Mutations in a minibinder against a bacterial DinB-like protein

The target, a bacterial DinB-like domain-containing protein: MAKLDLLIAALDTGHWELGEGFKGLPDEDVWKRPHPRLLSIGELATHIAYWEDFGLTGGTSGSPFLEQYAKYYTSSVDSPLVLDIGAEALYQEVERIHQVVKASLAAVQPDGEDKNPHREGWSWHQAIEYAVFHVAYHTGQIYSVRHLLGHETVDN

The starting binder, a helical design of 63 residues: SRRRRILRKYAELAVYRIRKSGGEEESREAVERTIRILREMLDFNDEEVEVFLRFVEEVLRER

Here is the predicted structure of the unmutated complex.
């Protein structure tokens, strides 16, 4: 577990940056695509939470919003997702899911070299490492979408 | 059902830890940590925790 603690800390940093993308975001903008070929902030955040939960626990968060996302995850560009949830409530649900994932990892205490049962061909180390990468680059997309919708972020 | 699927997934995670454990006490602790998550974070009731425990036994037998 100690080898994985740095990755979990990096995942927490990614979630902190994700939260900056939600600060001051109006509810009317969370599911708004600024362009037909881009995803909304809500779609990107739901995507982050869905794959973190699936890859690290096998989909055990119990989130009704992730269940709705699962219906659309194969072709989100052609099938916009709009959920009946505002910006702050969505962010809190994403963070609740992240806390469930962390608690599950702490309970499982996986050895990083062992096969991950949810990501075929991956070790636990690789699955957690990818979750770190995944939250980071989709948060970058969220910042860009936010800027296109006319809202500032702290630094970019 | 979705709730039963979640209980099964947690049983699989607990069995992973059980199989890596060095003894009965460590195995019991893995199960107890998982039950705490089910009750405190996911609001499963006692009846549903019993289903989880049955799944743990089933997954252990599958090897």
């Amino acid at each position: 577990m100690a080898k994985l603690d740095l990755l979990i800390a990096a995942l927490d940093t990614g979630h902190w940056e994700l939260g900056e993308g939600f600060k001051g975001l109006p509810d009317e903008d969370v599911w708004k695509r600024p362009h037909p070929r881009l995803l909304s902030i809500g779609e990107l955040a739901t995507h982050i939470a869905y794959w973190e939960d699936f890859g690290l626990t096998g989909g055990t968060s119990g989130s009704p919003f992730l269940e709705q996302y699962a219906k659309y995850y194969t072709s989100s560009v052609d099938s916009p997702l709009v959920l009946d949830i505002g910006a702050e409530a969505l962010y809190q649900e994403v963070e609740r899911i992240h806390q469930v994932v962390k608690a599950s990892l702490a309970a499982v205490q996986p050895d990083g070299e062992d096969k991950n049962p949810h990501r075929e061909g991956w070790s636990w180390h690789q699955a957690i490492e990818y979750a770190v990468f995944h939250v980071a680059y989709h948060t970058g997309q969220i910042y860009s979408v936010r800027h296109l919708l006319g809202h500032e972020t702290v630094d970019n | 059902s979705r709730r039963r699927r979640i209980l099964r997934k947690y049983a699989e995670l607990a069995v992973y830890r059980i199989r890596k454990s060095g003894g009965e006490e460590e195995s019991r602790e893995a199960v107890e940590r998982t039950i705490r998550i089910l009750r405190e974070m996911l609001d499963f009731n006692d009846e549903e925790v019993e289903v989880f425990l049955r799944f743990v036994e089933e997954v252990l037998r599958e090897r």

The site centres on a helical stretch of the target bearing V100, A103, A107 and V108. On one side lie the loop around T60 and the nearby E67; on the other lie W124 and a loop holding Q109, P110, D111 and D114. All structures and effects described here come from computation, with no experimental measurement. Each round mutates the reference, the best design so far.

1. The binder takes Y to W at position 10 and R to E at position 17, both in helix 1. Y10 hydrogen-bonds to target T60, while R17 touches target V108 and bonds to the Q109 backbone. The pair is predicted to be strongly deleterious. No reliable binding mode emerges; indole bulk or an acid near the acidic loop could be responsible.

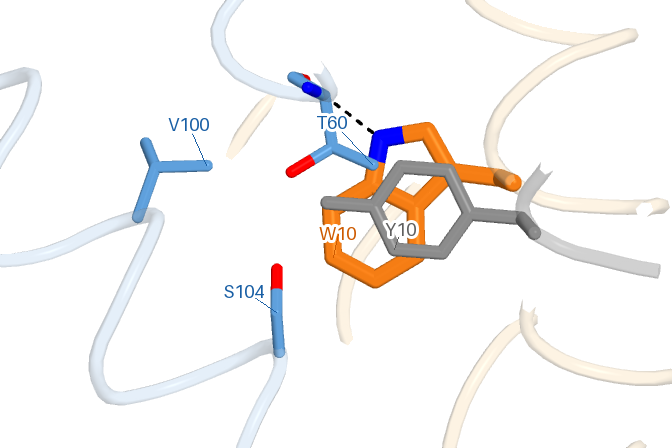
Y to W at position 10 beside target T60, V100 and S104, with the old side chain gray, the new orange and target residues blue. Only one of the repeated predictions is pictured each time, with dashes for its possible hydrogen bonds; the text goes by what most predictions agree on, which may be fewer bonds.

2. The mutations are Y to A at position 16, K to H at 20 and I to T at 37. Y16 and K20 engage target D111 and D114, and I37, in helix 2, touches target A103. A large predicted loss follows, with no dependable pose. Stripping two partners from the acidic loop is a plausible cause.

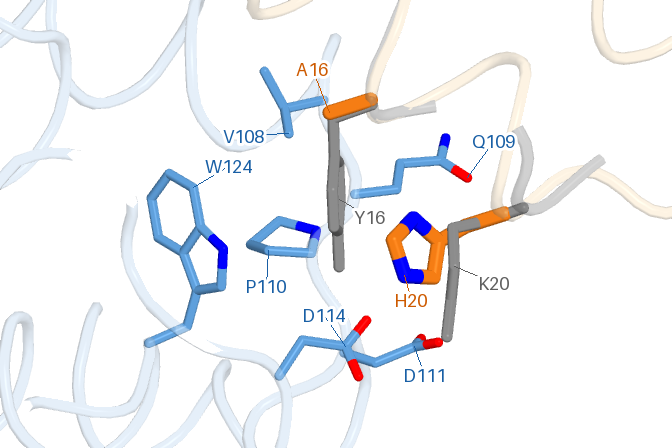
Y to A at position 16 and K to H at 20, overlaid on the earlier pose near target P110, D111 and D114.

3. L to F at position 13 replaces a leucine lying against target V108 and W124. The variant is a poorer predicted binder. The ring keeps V108 but trades W124 for target T57, suggesting that leucine's shape fits better, despite contacts gained elsewhere.

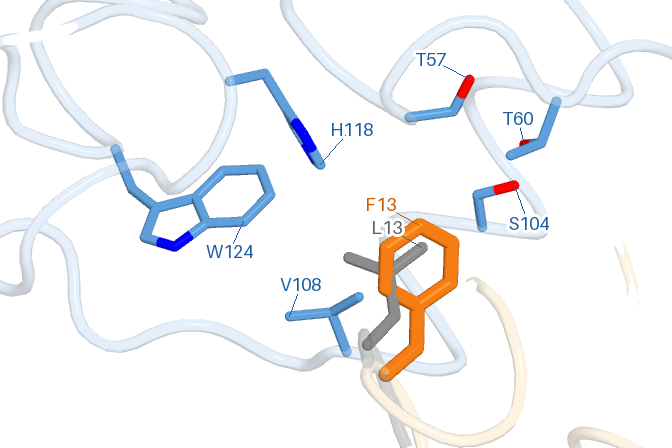
L to F at position 13 among target T57, V108 and W124.

4. M to F at position 41 alters a helix 2 residue spanning target Q99, V100 and A103. The change is predicted to be neutral and is not retained. Phenylalanine still covers V100 and A103, so this patch seems to accept either hydrophobic shape.

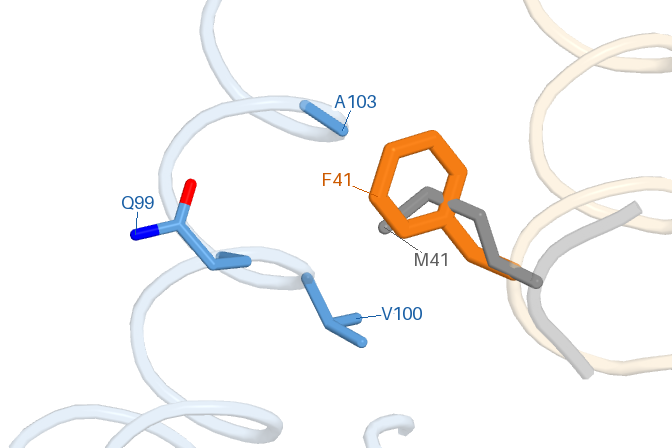
M to F at position 41 against target Q99, V100 and A103.

5. K to I at position 20 replaces a lysine that forms salt bridges with target D111 and D114. The result is a predicted loss. Isoleucine only grazes the loop, and its lack of a complementary charge is the likely reason.

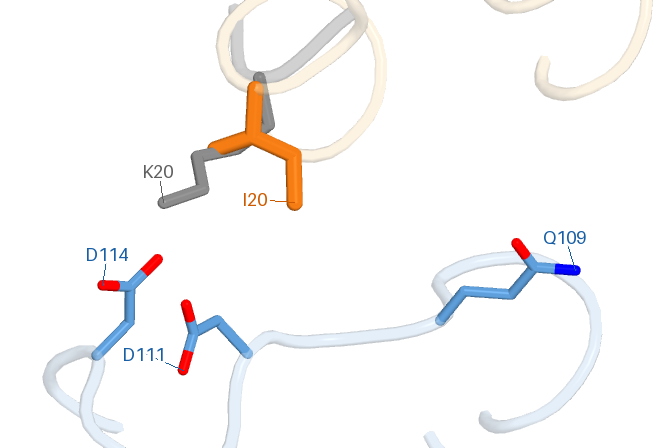
K to I at position 20 near target Q109, D111 and D114.

6. Helix 2 receives R to K at position 33 and I to V at 37. R33 bonds to the backbone of target A107, and I37 rests on target A103. This better predicted binder becomes the reference. K33 touches A107 and hydrogen-bonds to target Q109, while V37 keeps A103. The smaller valine may let the helices sit closer, although the two effects are not separated.

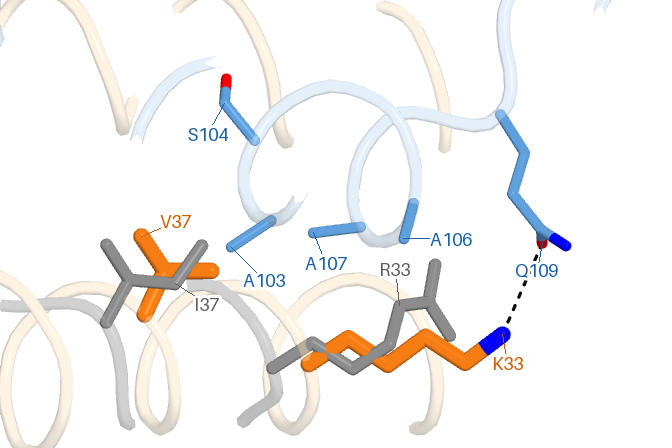
R to K at position 33 and I to V at 37, facing target A103, A107 and Q109.

7. This round combines Y to E at position 16, K to F at 33 and L to H at 42. On the target, Y16 contacts V108, P110 and both loop aspartates, K33 meets A107 and Q109, and L42 touches S61 and V100. The predicted loss is large, and the binder cannot be placed reliably. Repulsion between E16 and the aspartates is one possible contributor.

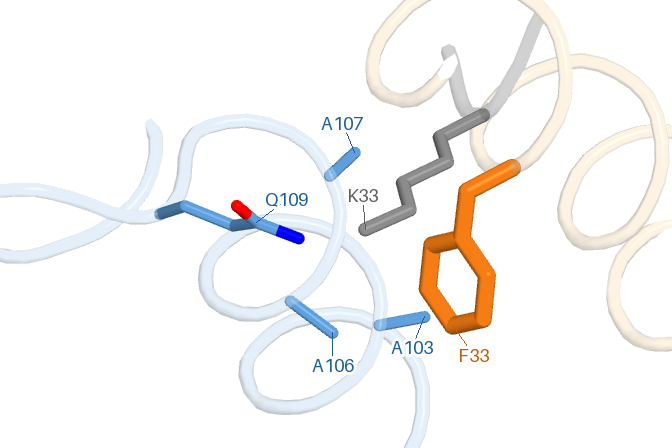
K to F at position 33 beside target A107 and Q109.

8. L to Y at position 13 accompanies K to L at 20. L13 lies on target V108 and W124, and K20 pairs with the target aspartates. Together the mutations are predicted to be highly deleterious. No convincing complex forms, but rounds 3 and 5 suggest that both the ring and the missing charge contribute.

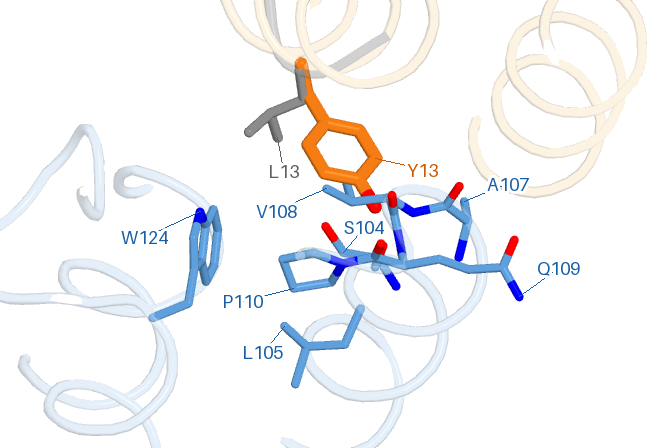
L to Y at position 13, overlaid on the earlier pose near target S104, V108 and W124.

9. I to S at position 6 and L to T at 42 replace side chains touching target T60 and target S61 and V100, respectively. The variant is a much poorer predicted binder. S6 keeps T60 and bonds to the target G59 backbone, T42 keeps only V100, and binder R2 loses its salt bridge to target E67. The new hydrogen bond apparently cannot repay the lost hydrophobic bulk and charge pairing.

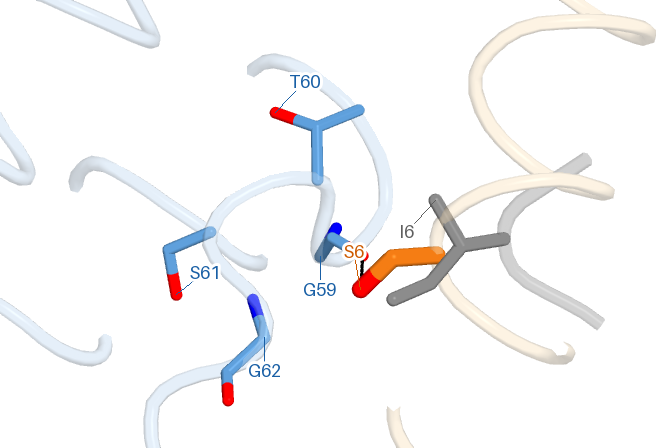
I to S at position 6 along target G59, T60, S61 and G62.

10. The mutations are Y to F at position 10, K to R at 33 and V to E at 51. Y10 contacts target T60 and S104, K33 contacts target A107 and Q109, and V51, in helix 3, has no persistent partner on the target. The set is predicted to be beneficial and is carried forward. The binder shifts, bringing F10 onto target V100, A103, S104 and A107, while R33 bonds to the A107 and V108 backbones. E51 stays out of the interface. Dropping the hydroxyl may suit this largely nonpolar surface, but no mutation can take sole credit.

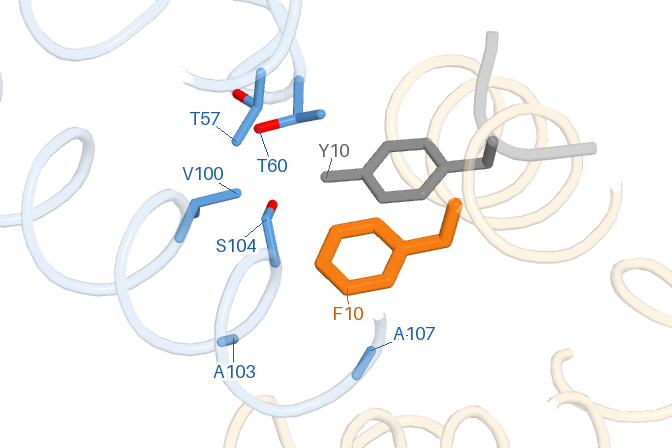
Y to F at position 10 among target T60, V100, A103, S104 and A107.

11. T to V at position 34 exchanges a hydroxyl for a methyl on a helix 2 residue touching target A107. A predicted gain makes this the reference. V34 hardly reaches A107, while the distant binder R2 leaves target E93 and the like-charged R96 to pair again with E67. Local contacts do not explain the gain; a subtle change in helix packing might.

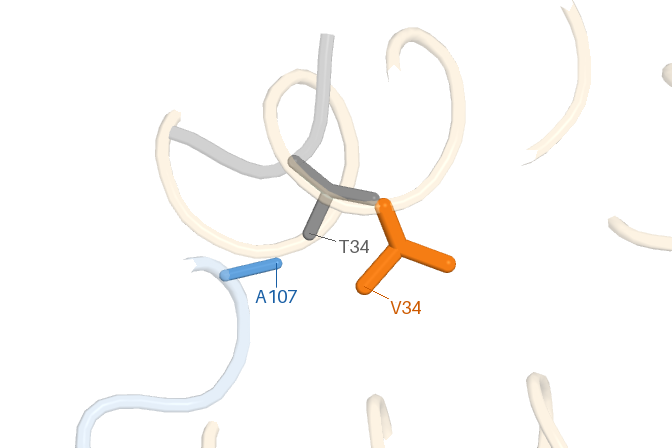
T to V at position 34 near target A107.

12. The binder takes L to E at position 13, Y to E at 16 and V to N at 37. On the target, L13 now touches T57, V108 and H118, Y16 spans V108, W124 and the acidic loop, and V37 meets A103. The combination is predicted to be strongly deleterious and yields no trustworthy pose. Burying polar groups and bringing acids toward aspartates are both probably costly.

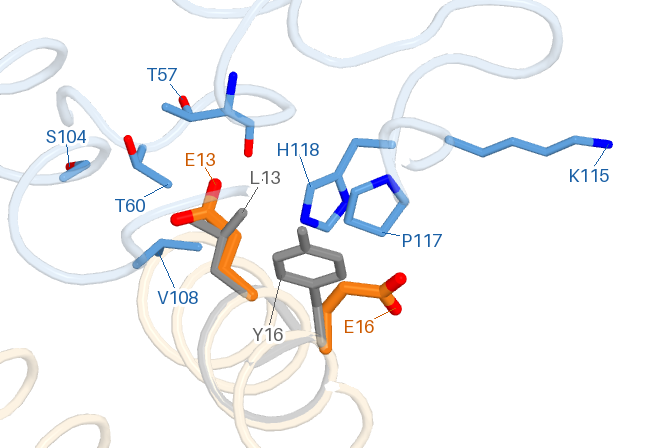
L to E at position 13 and Y to E at 16, overlaid on the earlier pose near target T57, V108, K115 and H118.

13. I to K at position 6 comes with R to K at 33. I6 lies against target T60 and G62, and R33 holds the target A107 backbone and touches Q109. The outcome is a large predicted loss. K6 adds a salt bridge to target E67, but binder R5 loses its own, and K33 lacks the backbone bond. The new charge pair may merely displace an existing one.

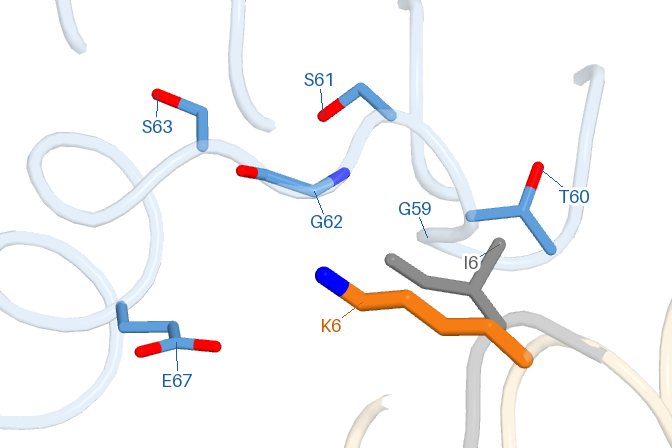
I to K at position 6 beside target T60, G62 and E67.

14. F to W at position 10 is paired with V to T at 34. In the current reference, F10 rests on target T60 and V34 skims target A107. The variant is a poorer predicted binder, although W10 hydrogen-bonds to T60 and reaches target S104. Reversing round 11 could account for this, leaving tryptophan's own effect uncertain.

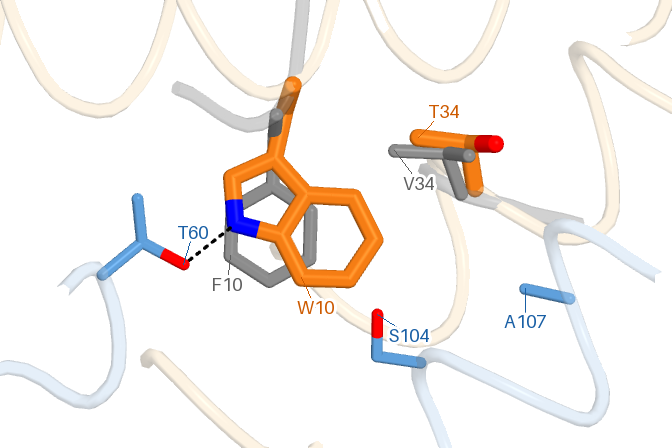
F to W at position 10 and V to T at 34, with target T60, S104 and A107.

15. Three arginines change: R to Y at position 5, R to F at 17 and R to F at 33. Their target partners include E67 for R5, Q109 and D111 for R17, and A107 for R33. The predicted loss is severe, with no well-defined complex. These rings cannot form salt bridges, nor can phenylalanine supply the hydrogen bonds, which may explain the result.

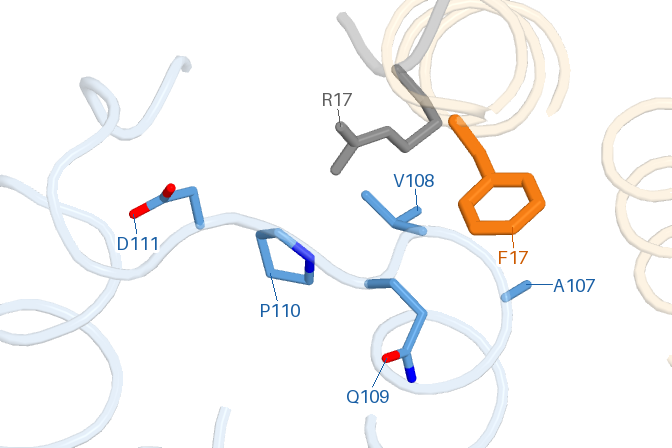
R to F at position 17 near target V108, Q109 and D111.

16. R to A at position 17 shortens a residue that touches target V108, bonds to the Q109 backbone and pairs with D111. The mutation is predicted to be neutral, and the reference stands. A17 retains V108, while binder K20 leaves target D114 and takes over the Q109 bond, perhaps compensating.

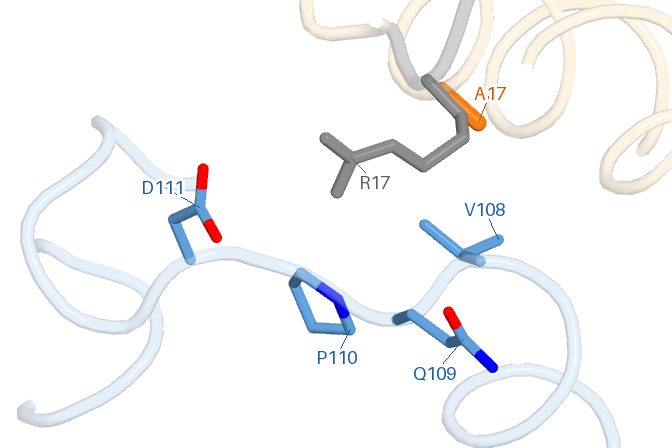
R to A at position 17 beside target V108, Q109, P110 and D111.

17. R to L at position 2 joins Y to H at 16. R2 pairs with target E67; Y16 covers target V108, P110 and W124 and bonds to D114 and the D111 backbone. The pair is predicted to be deleterious. L2 touches E67 without a salt bridge, H16 turns to target P117 and W124, and binder R17 and K20 each lose a salt bridge. Both ends of the interface probably loosen.

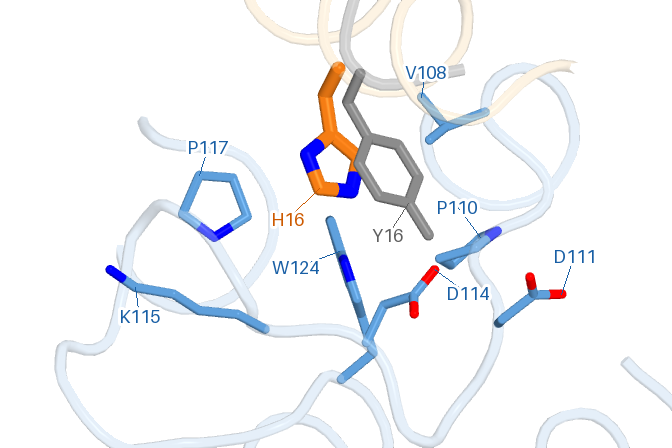
Y to H at position 16 among target D111, D114, P117 and W124.

18. R to K at position 33 replaces the arginine that bonds to the target A107 backbone and touches Q109. The result is a predicted loss. Lysine retains only its packing against A107, so arginine's longer reach and forked donor group appear useful. The gain in round 6 may therefore have come from V37, though lysine bonded to Q109 in that background.

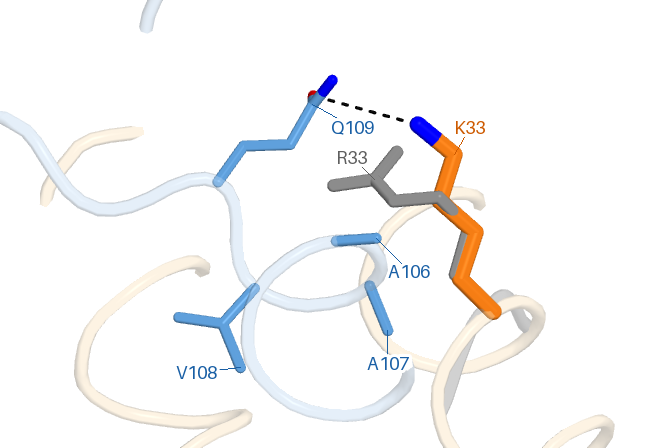
R to K at position 33 facing target A106, A107, V108 and Q109.

The best design is that of round 11, a far better predicted binder than the start: SRRRRILRKFAELAVYRIRKSGGEEESREAVERVIRVLREMLDFNDEEVEEFLRFVEEVLRER

It carries Y to F at position 10, T to V at 34, I to V at 37 and V to E at 51.

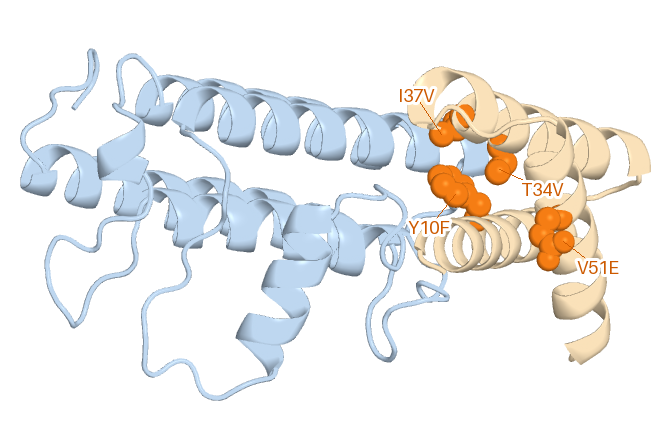
The final complex, with the target pale blue, the binder pale orange and side chains that differ from the start as orange spheres.

The predictions favor a hydrophobic binder face bordered by positive charge. Its nonpolar positions are I6, F10, L13, V37, M41 and L42, with valine preferred to threonine at 34 and phenylalanine tolerated at 41. The target's acidic loop is best met by Y16, which combines ring packing with hydrogen bonds, and by the charge of K20; R17 is dispensable. Binder R33 holds the target backbone at A107, while R2 and R5 pair with target E67. The preferences at 13, 20, 33 and 34 rest on single mutations, and the others, less securely, on combined ones. The predictions disfavor aromatic rings at 13, an uncharged residue at 20, acids facing the aspartates, and polar replacements on the hydrophobic face, even those that add a hydrogen bond or salt bridge.